# Side-chain swaps in a minibinder against a DUF6285 protein

An arginine on one helix is the most distinctive residue of this site, offering both a positive charge and a long hydrocarbon stem. It belongs to the target, a DUF6285 domain-containing protein from Alphaproteobacteria. All structures and binding effects described here were computed, and none was measured.

Target sequence: MQNRPTAAELLDAVKTFLNDSVKPELMDHTAFNMMVALKSLDIVQRELELGPEFADTERARLTDILGHDGKIGDLNAELNERLRAGTLCLDDPKVKAHLIETTKAKVQIDQPKYSGLRHAEEKTNT

Starting binder, a 79-residue minibinder: DDDDIHFGLFDVNLRTRTITVIKALDDEEPFENPSAEDFVFEPEGDRPRLSSRDPDYVVLGALPLDDDTVSILIARLDR

Backbone model:
């Protein structure tokens, strides 16, 4: 049995069909709504492609900061609680780096063309 | 740089859909309240979700405080 298409491959095929075969035949508000739908599918595709690695590194950073492992939701709730209480703070370079990296990861999935993110990425791309 | 991302903690009351600033974690500049309209339930979903319609704000995490209130950790993206 050869490979079955992955979810990412199926999604790419659907996006290609909609963009190449359907969108050009639409007008007015329906064409606009199709563009919004295609952008939403782009977000889902980036989640599938990048999400698992980002989640793994997020959990690893949180484990190092908090001193124990756990479900990512529980770790994030604890981080929020500790920042709220002041028992962790942004002055800790691990905390600051973690928040920056988490923000960059979410923006890369949701809005990768945001100009602030592109400027930071360009600085690191030499 | 650091100037491009600012972090804050906010309380969101889910029943009244109001936001209260708890603390700007950067400390260098007052962190103005985001618009309450930008932190609302997803309008097209069958389930309520906290989201931001303003692309300058990113929700990093949530801590339920009680039945009506959630603490959110948020990043503001500048420039």
């Amino acid at each position: 049995m050869q490979n079955r298409p992955t979810a990412a491959e199926l999604l790419d095929a659907v996006k290609t069909f909609l963009n190449d075969s359907v969108k050009p035949e639409l007008m007015d508000h329906t064409a606009f709504n199709m563009m919004v739908a295609l952008k939403s599918l782009d977000i889902v595709q980036r989640e599938l492609e990048l999400g698992p690695e980002f989640a793994d590194t997020e959990r690893a950073r949180l484990t190092d900061i908090l001193g124990h492992d756990g479900k990512i939701g529980d770790l994030n709730a604890e981080l929020n609680e500790r920042l709220r209480a002041g028992t962790l703070c942004l002055d800790d370079p691990k905390v600051k780096a973690h928040l920056i990296e988490t923000t960059k990861a979410k923006v890369q999935i949701d809005q990768p063309k945001y100009s602030g993110l592109r400027h930071a990425e360009e600085k690191t791309n030499t | 740089d650091d100037d491009d991302i600012h972090f804050g903690l906010f309380d969101v009351n889910l029943r009244t859909r109001t936001i209260t600033v708890i603390k700007a974690l950067d400390d260098e500049e007052p962190f103005e309240n985001p618009s309450a309209e930008d932190f609302v339930f997803e309008p097209e979903g069958d389930r309520p979700r906290l989201s931001s319609r303003d692309p300058d704000y990113v929700v990093l995490g949530a801590l339920p405080l009680d039945d009506d209130t959630v603490s959110i950790l948020i990043a503001r993206l500048d420039r």

The binder laid its strands across the target's helices. Its Asp11 formed a salt bridge with that arginine, Arg84, and its Phe7 sat among target Leu90, Leu99 and Ile100. Each variant carried swaps in the binder and was compared with the parent, the best design up to that point.

1. Computationally, the binder carrying Ala75Phe + Asp78Glu bound far less favorably than the parent. Ala75 had rested against target Thr103, and the backbone of Asp78 had hydrogen-bonded to target Tyr114. The variant could not be placed reliably on the target, so its contacts are unknown. A phenyl ring may not have fitted where a methyl group had.

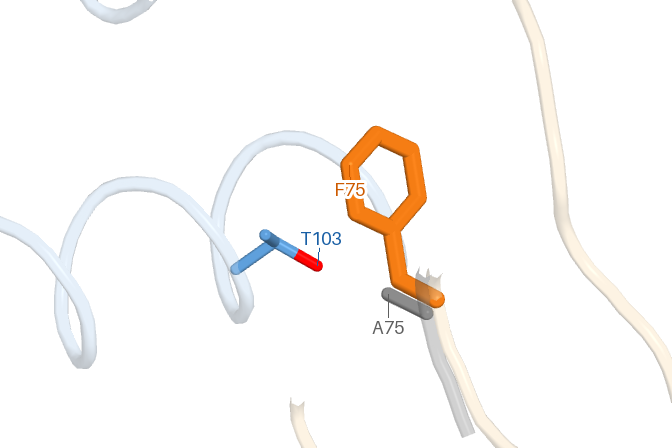
Ala75Phe beside target Thr103, with the old side chain in gray, the new one in orange and target residues in blue. Here and below, any dashes link polar atoms that lie close in one sampled model; the text counts only contacts that most of the models share.

2. Pro55Val + Asp78Asn was predicted to leave the binder sticking about as tightly as before. Val55 leaned against target Gln111 where the proline backbone had made a hydrogen bond, and Asn78 only brushed target Tyr114 and Gly116. Neither of the old loop hydrogen bonds seemed essential.

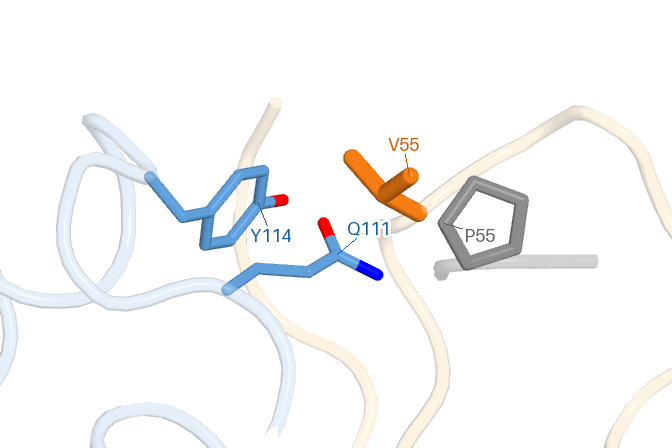
Pro55Val with target Gln111 and Tyr114.

3. Introducing Asp1Glu + Leu73Lys decreased the predicted affinity. Position 1 lost its salt bridge to target Lys123. Leu73 had touched target Leu83, whereas the lysine lay against Leu99, and binder Lys23 lost its hydrogen bond to the Leu83 backbone. Placing a charge among leucines was a plausible cost.

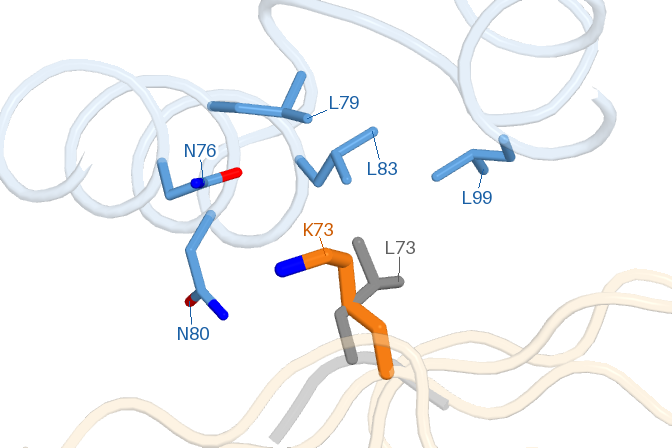
Leu73Lys with target Leu79, Asn80, Leu83 and Leu99.

4. In the model, the binder carrying Asp1Tyr + Ala62Leu bound comparably to the parent. Leu62, like the alanine, only grazed target Ala77 and Asn80. The salt bridge to target Lys123 vanished again, without evident penalty, which made Leu73Lys the likelier cause of the previous decline.

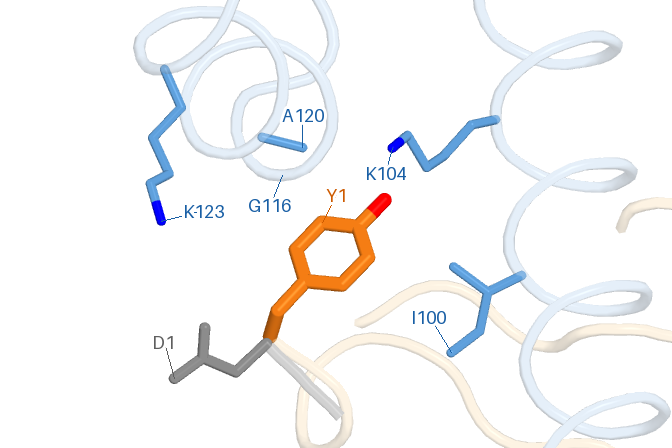
Asp1Tyr with target Ile100, Lys104, Ala120 and Lys123.

5. Asn33Pro + Gly61Ala made the binder stick more tightly in the prediction, and this variant became the parent. Gly61 had hardly reached target Asn80, while the alanine settled against target Asn76. Position 33 made no lasting contact in either form. Alanine may have filled a small gap and steadied its strand, and proline may have stiffened its loop, but their contributions were not separated.

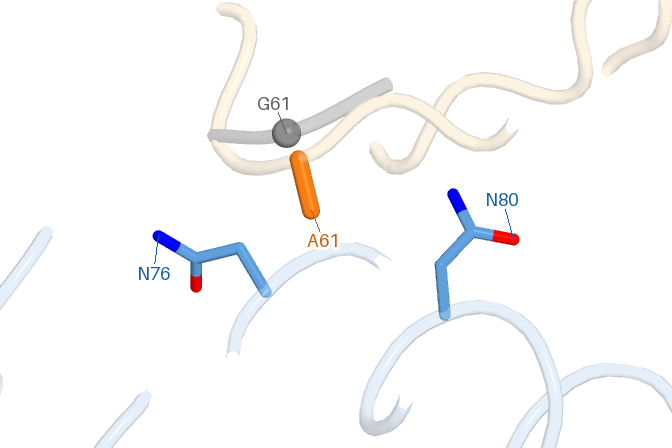
Gly61Ala with target Asn76 and Asn80.

6. Introducing Ala62Val + Asp78Glu left the computed affinity about unchanged. Val62 still skimmed target Ala77 and Asn80, and Glu78 kept the backbone hydrogen bond to target Tyr114, although binder Arg47 slipped off target Gly73. Because glutamate was tolerated here, suspicion for variant 1 fell on Ala75Phe.

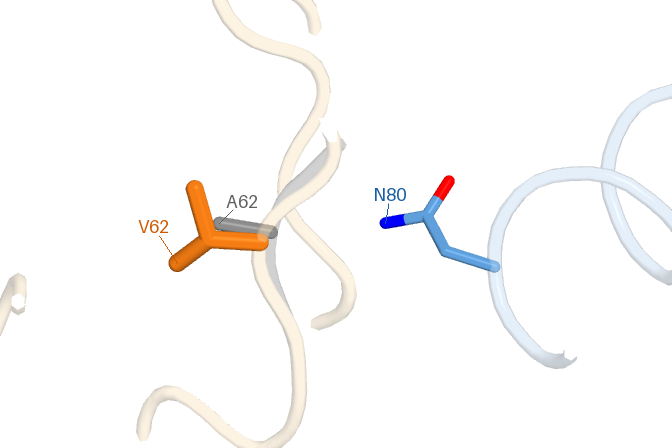
Ala62Val beside target Asn80.

7. The binder carrying Lys23Met + Ala62Asn was modelled as binding on a par with the parent. Lys23 had hydrogen-bonded to the backbone of target Leu83 and Arg84. Methionine, unable to donate such bonds, lay against Arg84 instead, and this nonpolar contact may have compensated. Asn62 stayed at the margin, and binder Arg47 again left target Gly73.

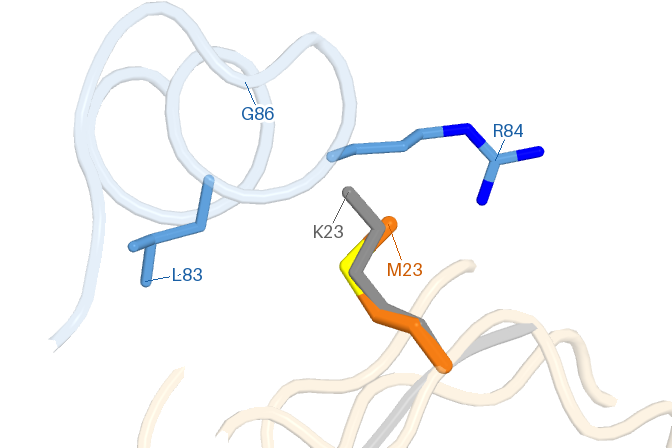
Lys23Met with target Leu83, Arg84 and Gly86.

8. With Arg47Gln + Leu73Tyr, the binder was expected to stick much less tightly. Arg47 had touched target Gly73 and Ala77 and formed a salt bridge with Asp74, but glutamine only brushed the surface. Tyr73 reached beyond target Leu83 to Leu79, Asn80 and Leu99, while binder Leu9 lost target Leu83 and binder Leu60 lost target Lys106. The ring may have gained its contacts by prying its neighbors away.

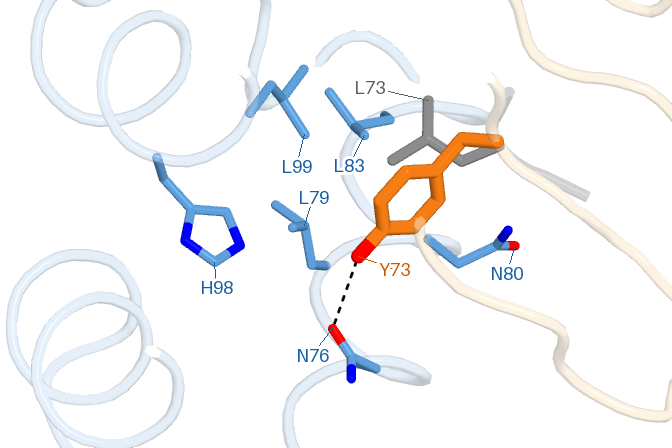
Leu73Tyr with target Leu79, Asn80, Leu83 and Leu99.

9. Introducing Phe7Leu + Leu25Asp had little effect on predicted affinity. Leu7 kept target Leu99 and added Lys96 but gave up Leu90 and Ile100. Asp25 lost the leucine's contact with target Leu83, and binder Lys23 lost its bond to the Arg84 backbone. Gains elsewhere perhaps offset this: binder Ile5 reached target Ile100 and Lys104, and binder Leu65 met target Arg84.

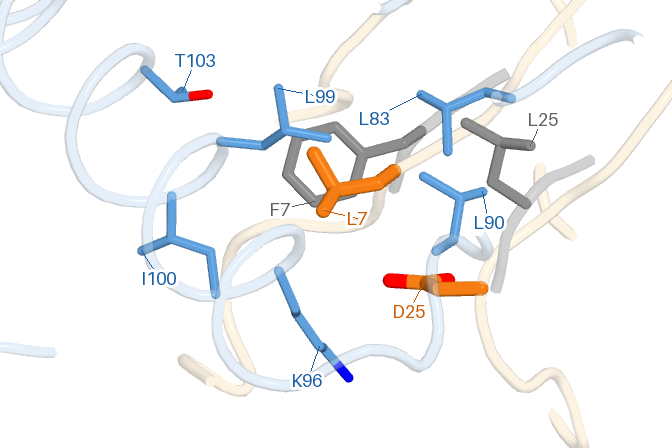
Phe7Leu + Leu25Asp with target Leu83, Leu90, Lys96, Leu99 and Ile100.

10. Computationally, the binder carrying Asp4Ser + Asp78Glu bound much as the parent did. Asp4 had no lasting contact, and serine came only fleetingly near target Tyr114, Gly116 and Ala120. Glu78 again preserved the bond to Tyr114, as suits an interaction made through the backbone.

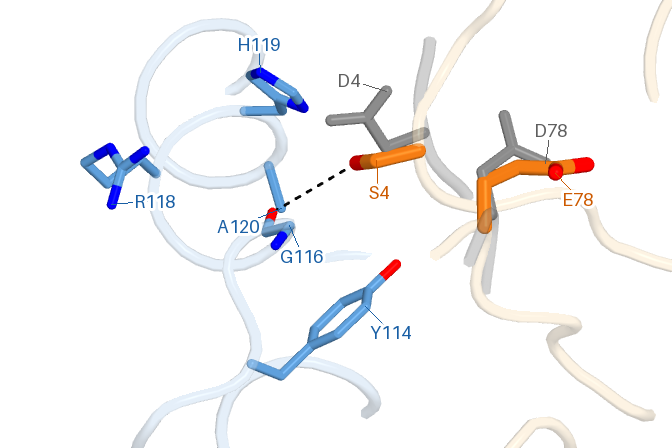
Asp4Ser + Asp78Glu with target Tyr114, Gly116 and Ala120.

11. Leu25Trp + Ser71Leu loosened the predicted grip greatly. The hydroxyl of Ser71 had hydrogen-bonded to target Asn80 and Arg84. Leucine pressed against both but kept only the backbone bond to Asn80. Trp25 added target Leu90 to its Leu83 contact, while binder Lys23 and Arg47 lost their bonds to target Arg84 and Asp74, respectively. Covering polar groups without satisfying them was a likely cost, though the tryptophan's bulk could also have mattered.

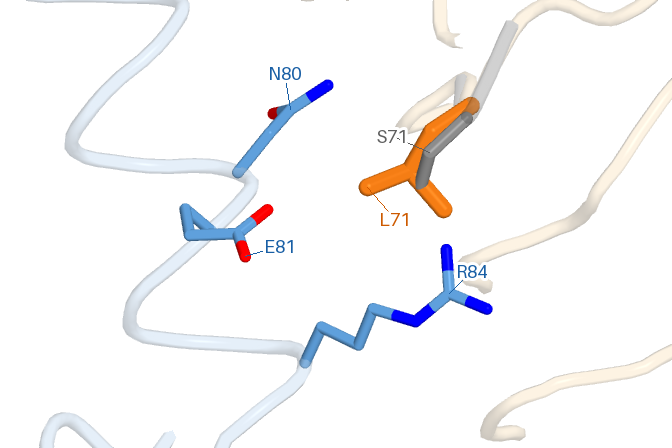
Ser71Leu with target Asn80, Glu81 and Arg84.

12. Introducing Phe7Leu + Leu9Ala lowered the computed affinity. Leu7 held target Leu90 and Leu99 but not Ile100. Leu9 had covered target Leu83 and Arg84, and alanine reached neither. Binder Leu65 and Ser71 closed in on Arg84, and binder Arg47 lost its salt bridge. Since Phe7Leu had been tolerated in variant 9, shortening Leu9 was the likelier cause.

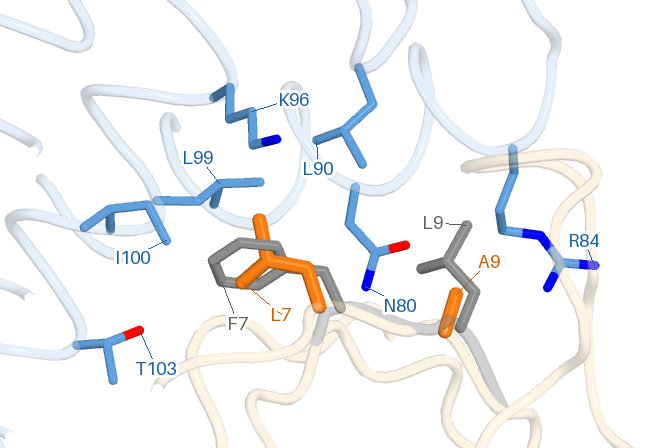
Phe7Leu + Leu9Ala with target Arg84, Leu90, Leu99 and Ile100.

13. In the model, the binder carrying Arg47Asn + Ala62Gln bound more favorably than the parent and replaced it. Asn47 gave up the arginine's contacts with target Gly73, Asp74 and Ala77, and Gln62 only skimmed Ala77 and Asn80. Binder Lys23 gained packing against target Arg84, but binder Leu77 and Asp78 lost their hold on target Val107 and Tyr114. These contacts did not explain the gain. Arg47 did appear dispensable, pointing to Leu73Tyr as the trouble in variant 8.

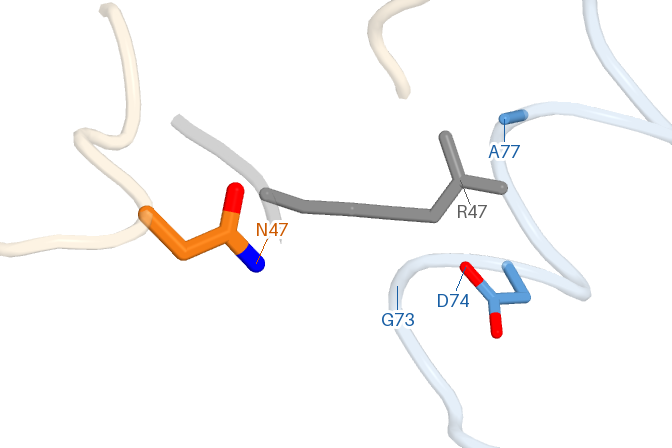
Arg47Asn with target Gly73, Asp74 and Ala77.

14. Phe7Tyr + Asp26Tyr was predicted to make the binder stick less tightly. Tyr7 kept target Leu90 and Leu99 but lost Ile100, and Tyr26 rested on Leu90, which aspartate had scarcely reached. Binder Leu77 regained target Val107 and binder Arg79 bonded to target Gln111, while Lys23 lost its packing against target Arg84. A hydroxyl may have suited the oily patch poorly, or the second ring may have crowded it.

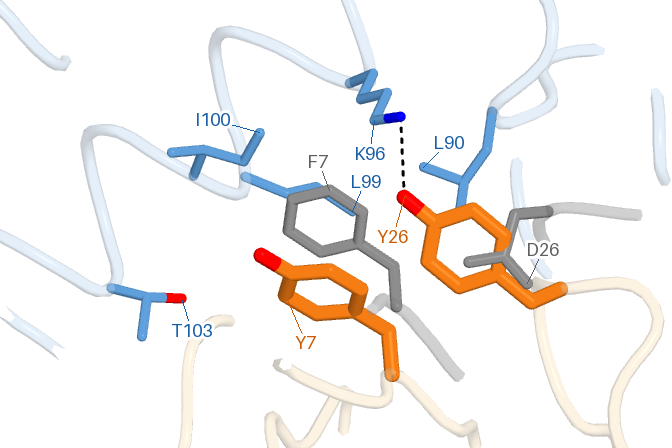
Phe7Tyr + Asp26Tyr with target Leu90, Leu99 and Ile100.

15. Introducing Arg49Thr + Leu77Phe left the modelled affinity essentially as it was. Position 49 stayed clear of the target. Leu77 had only grazed target Thr103 and Val107, whereas phenylalanine lay against both and against Tyr114 and Gly116. Binder Asp4 also gained a salt bridge to target Lys123. Extra contact at this edge apparently counted for little.

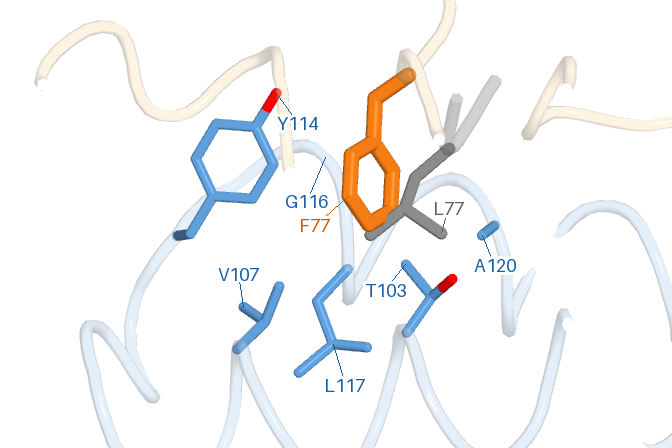
Leu77Phe with target Thr103, Val107, Tyr114 and Gly116.

16. Computationally, the binder carrying Asp4Ser + Gln62Val bound less favorably than the parent. Position 4 remained off the target, and valine, like glutamine, only brushed target Ala77 and Asn80. Binder Leu77 regained target Val107, but Ala61 lost its backbone hydrogen bond to target Asn80. Serine and valine had each been tolerated in the previous parent, so glutamine may have been helping indirectly, perhaps by positioning its neighbor.

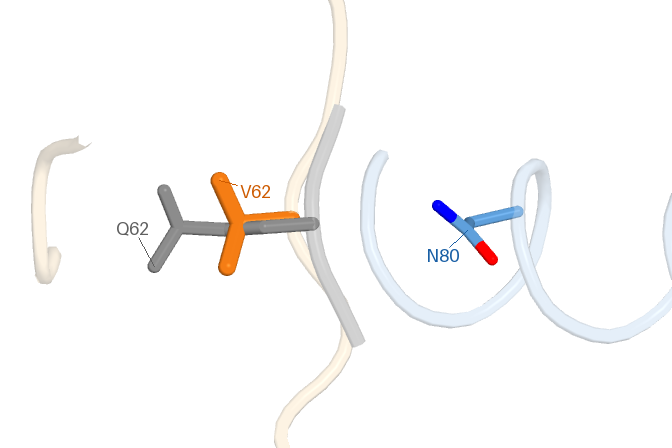
Gln62Val beside target Asn80.

The best design overall was variant 13, which carried Asn33Pro + Arg47Asn + Gly61Ala + Ala62Gln. It was predicted to bind far better than the starting design, through a confidently modelled interface.

Final binder: DDDDIHFGLFDVNLRTRTITVIKALDDEEPFEPPSAEDFVFEPEGDNPRLSSRDPDYVVLAQLPLDDDTVSILIARLDR

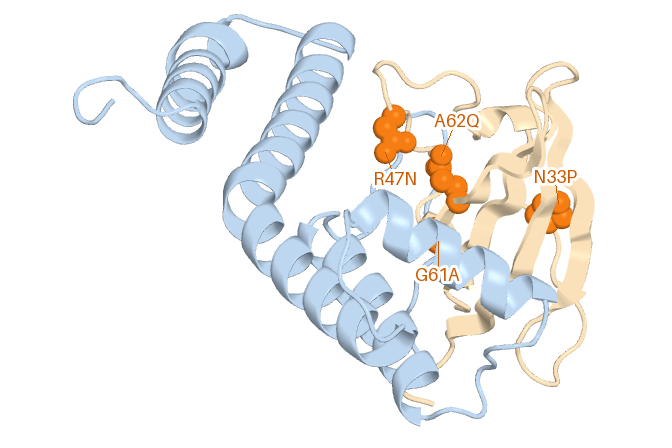
The final complex, with the target in pale blue, the binder in pale orange and side chains that differ from the start as orange spheres.

The predictions favored a closely fitted nonpolar surface over target Leu83, Leu90, Leu99, Ile100 and Thr103. On the binder, that meant leucine at 9 and 73, phenylalanine or leucine at 7, and a small alanine at 75. Binder Ile5, Val58 and Leu60 extended this surface along target Thr103 and Lys106, and Leu63 covered target Ala77, Asn80 and Glu81. Target Asn80 and Arg84 called for polar partners, supplied by Ser71, Asp11 and the backbone of Ala61. Ala61 and Gln62 each arrived in a favored pair, while positions 23 and 25 tolerated some change.

Because swaps came in pairs, the things to avoid remain inferences: a ring at 75, a charge or ring at 73, leucine in place of Ser71, a shortened Leu9, and tyrosines at 7 and 26 together. The predictions gave little reward for outlying salt bridges or extra edge contacts, and instead favored preserving the fit around target Asn80, Leu83 and Arg84.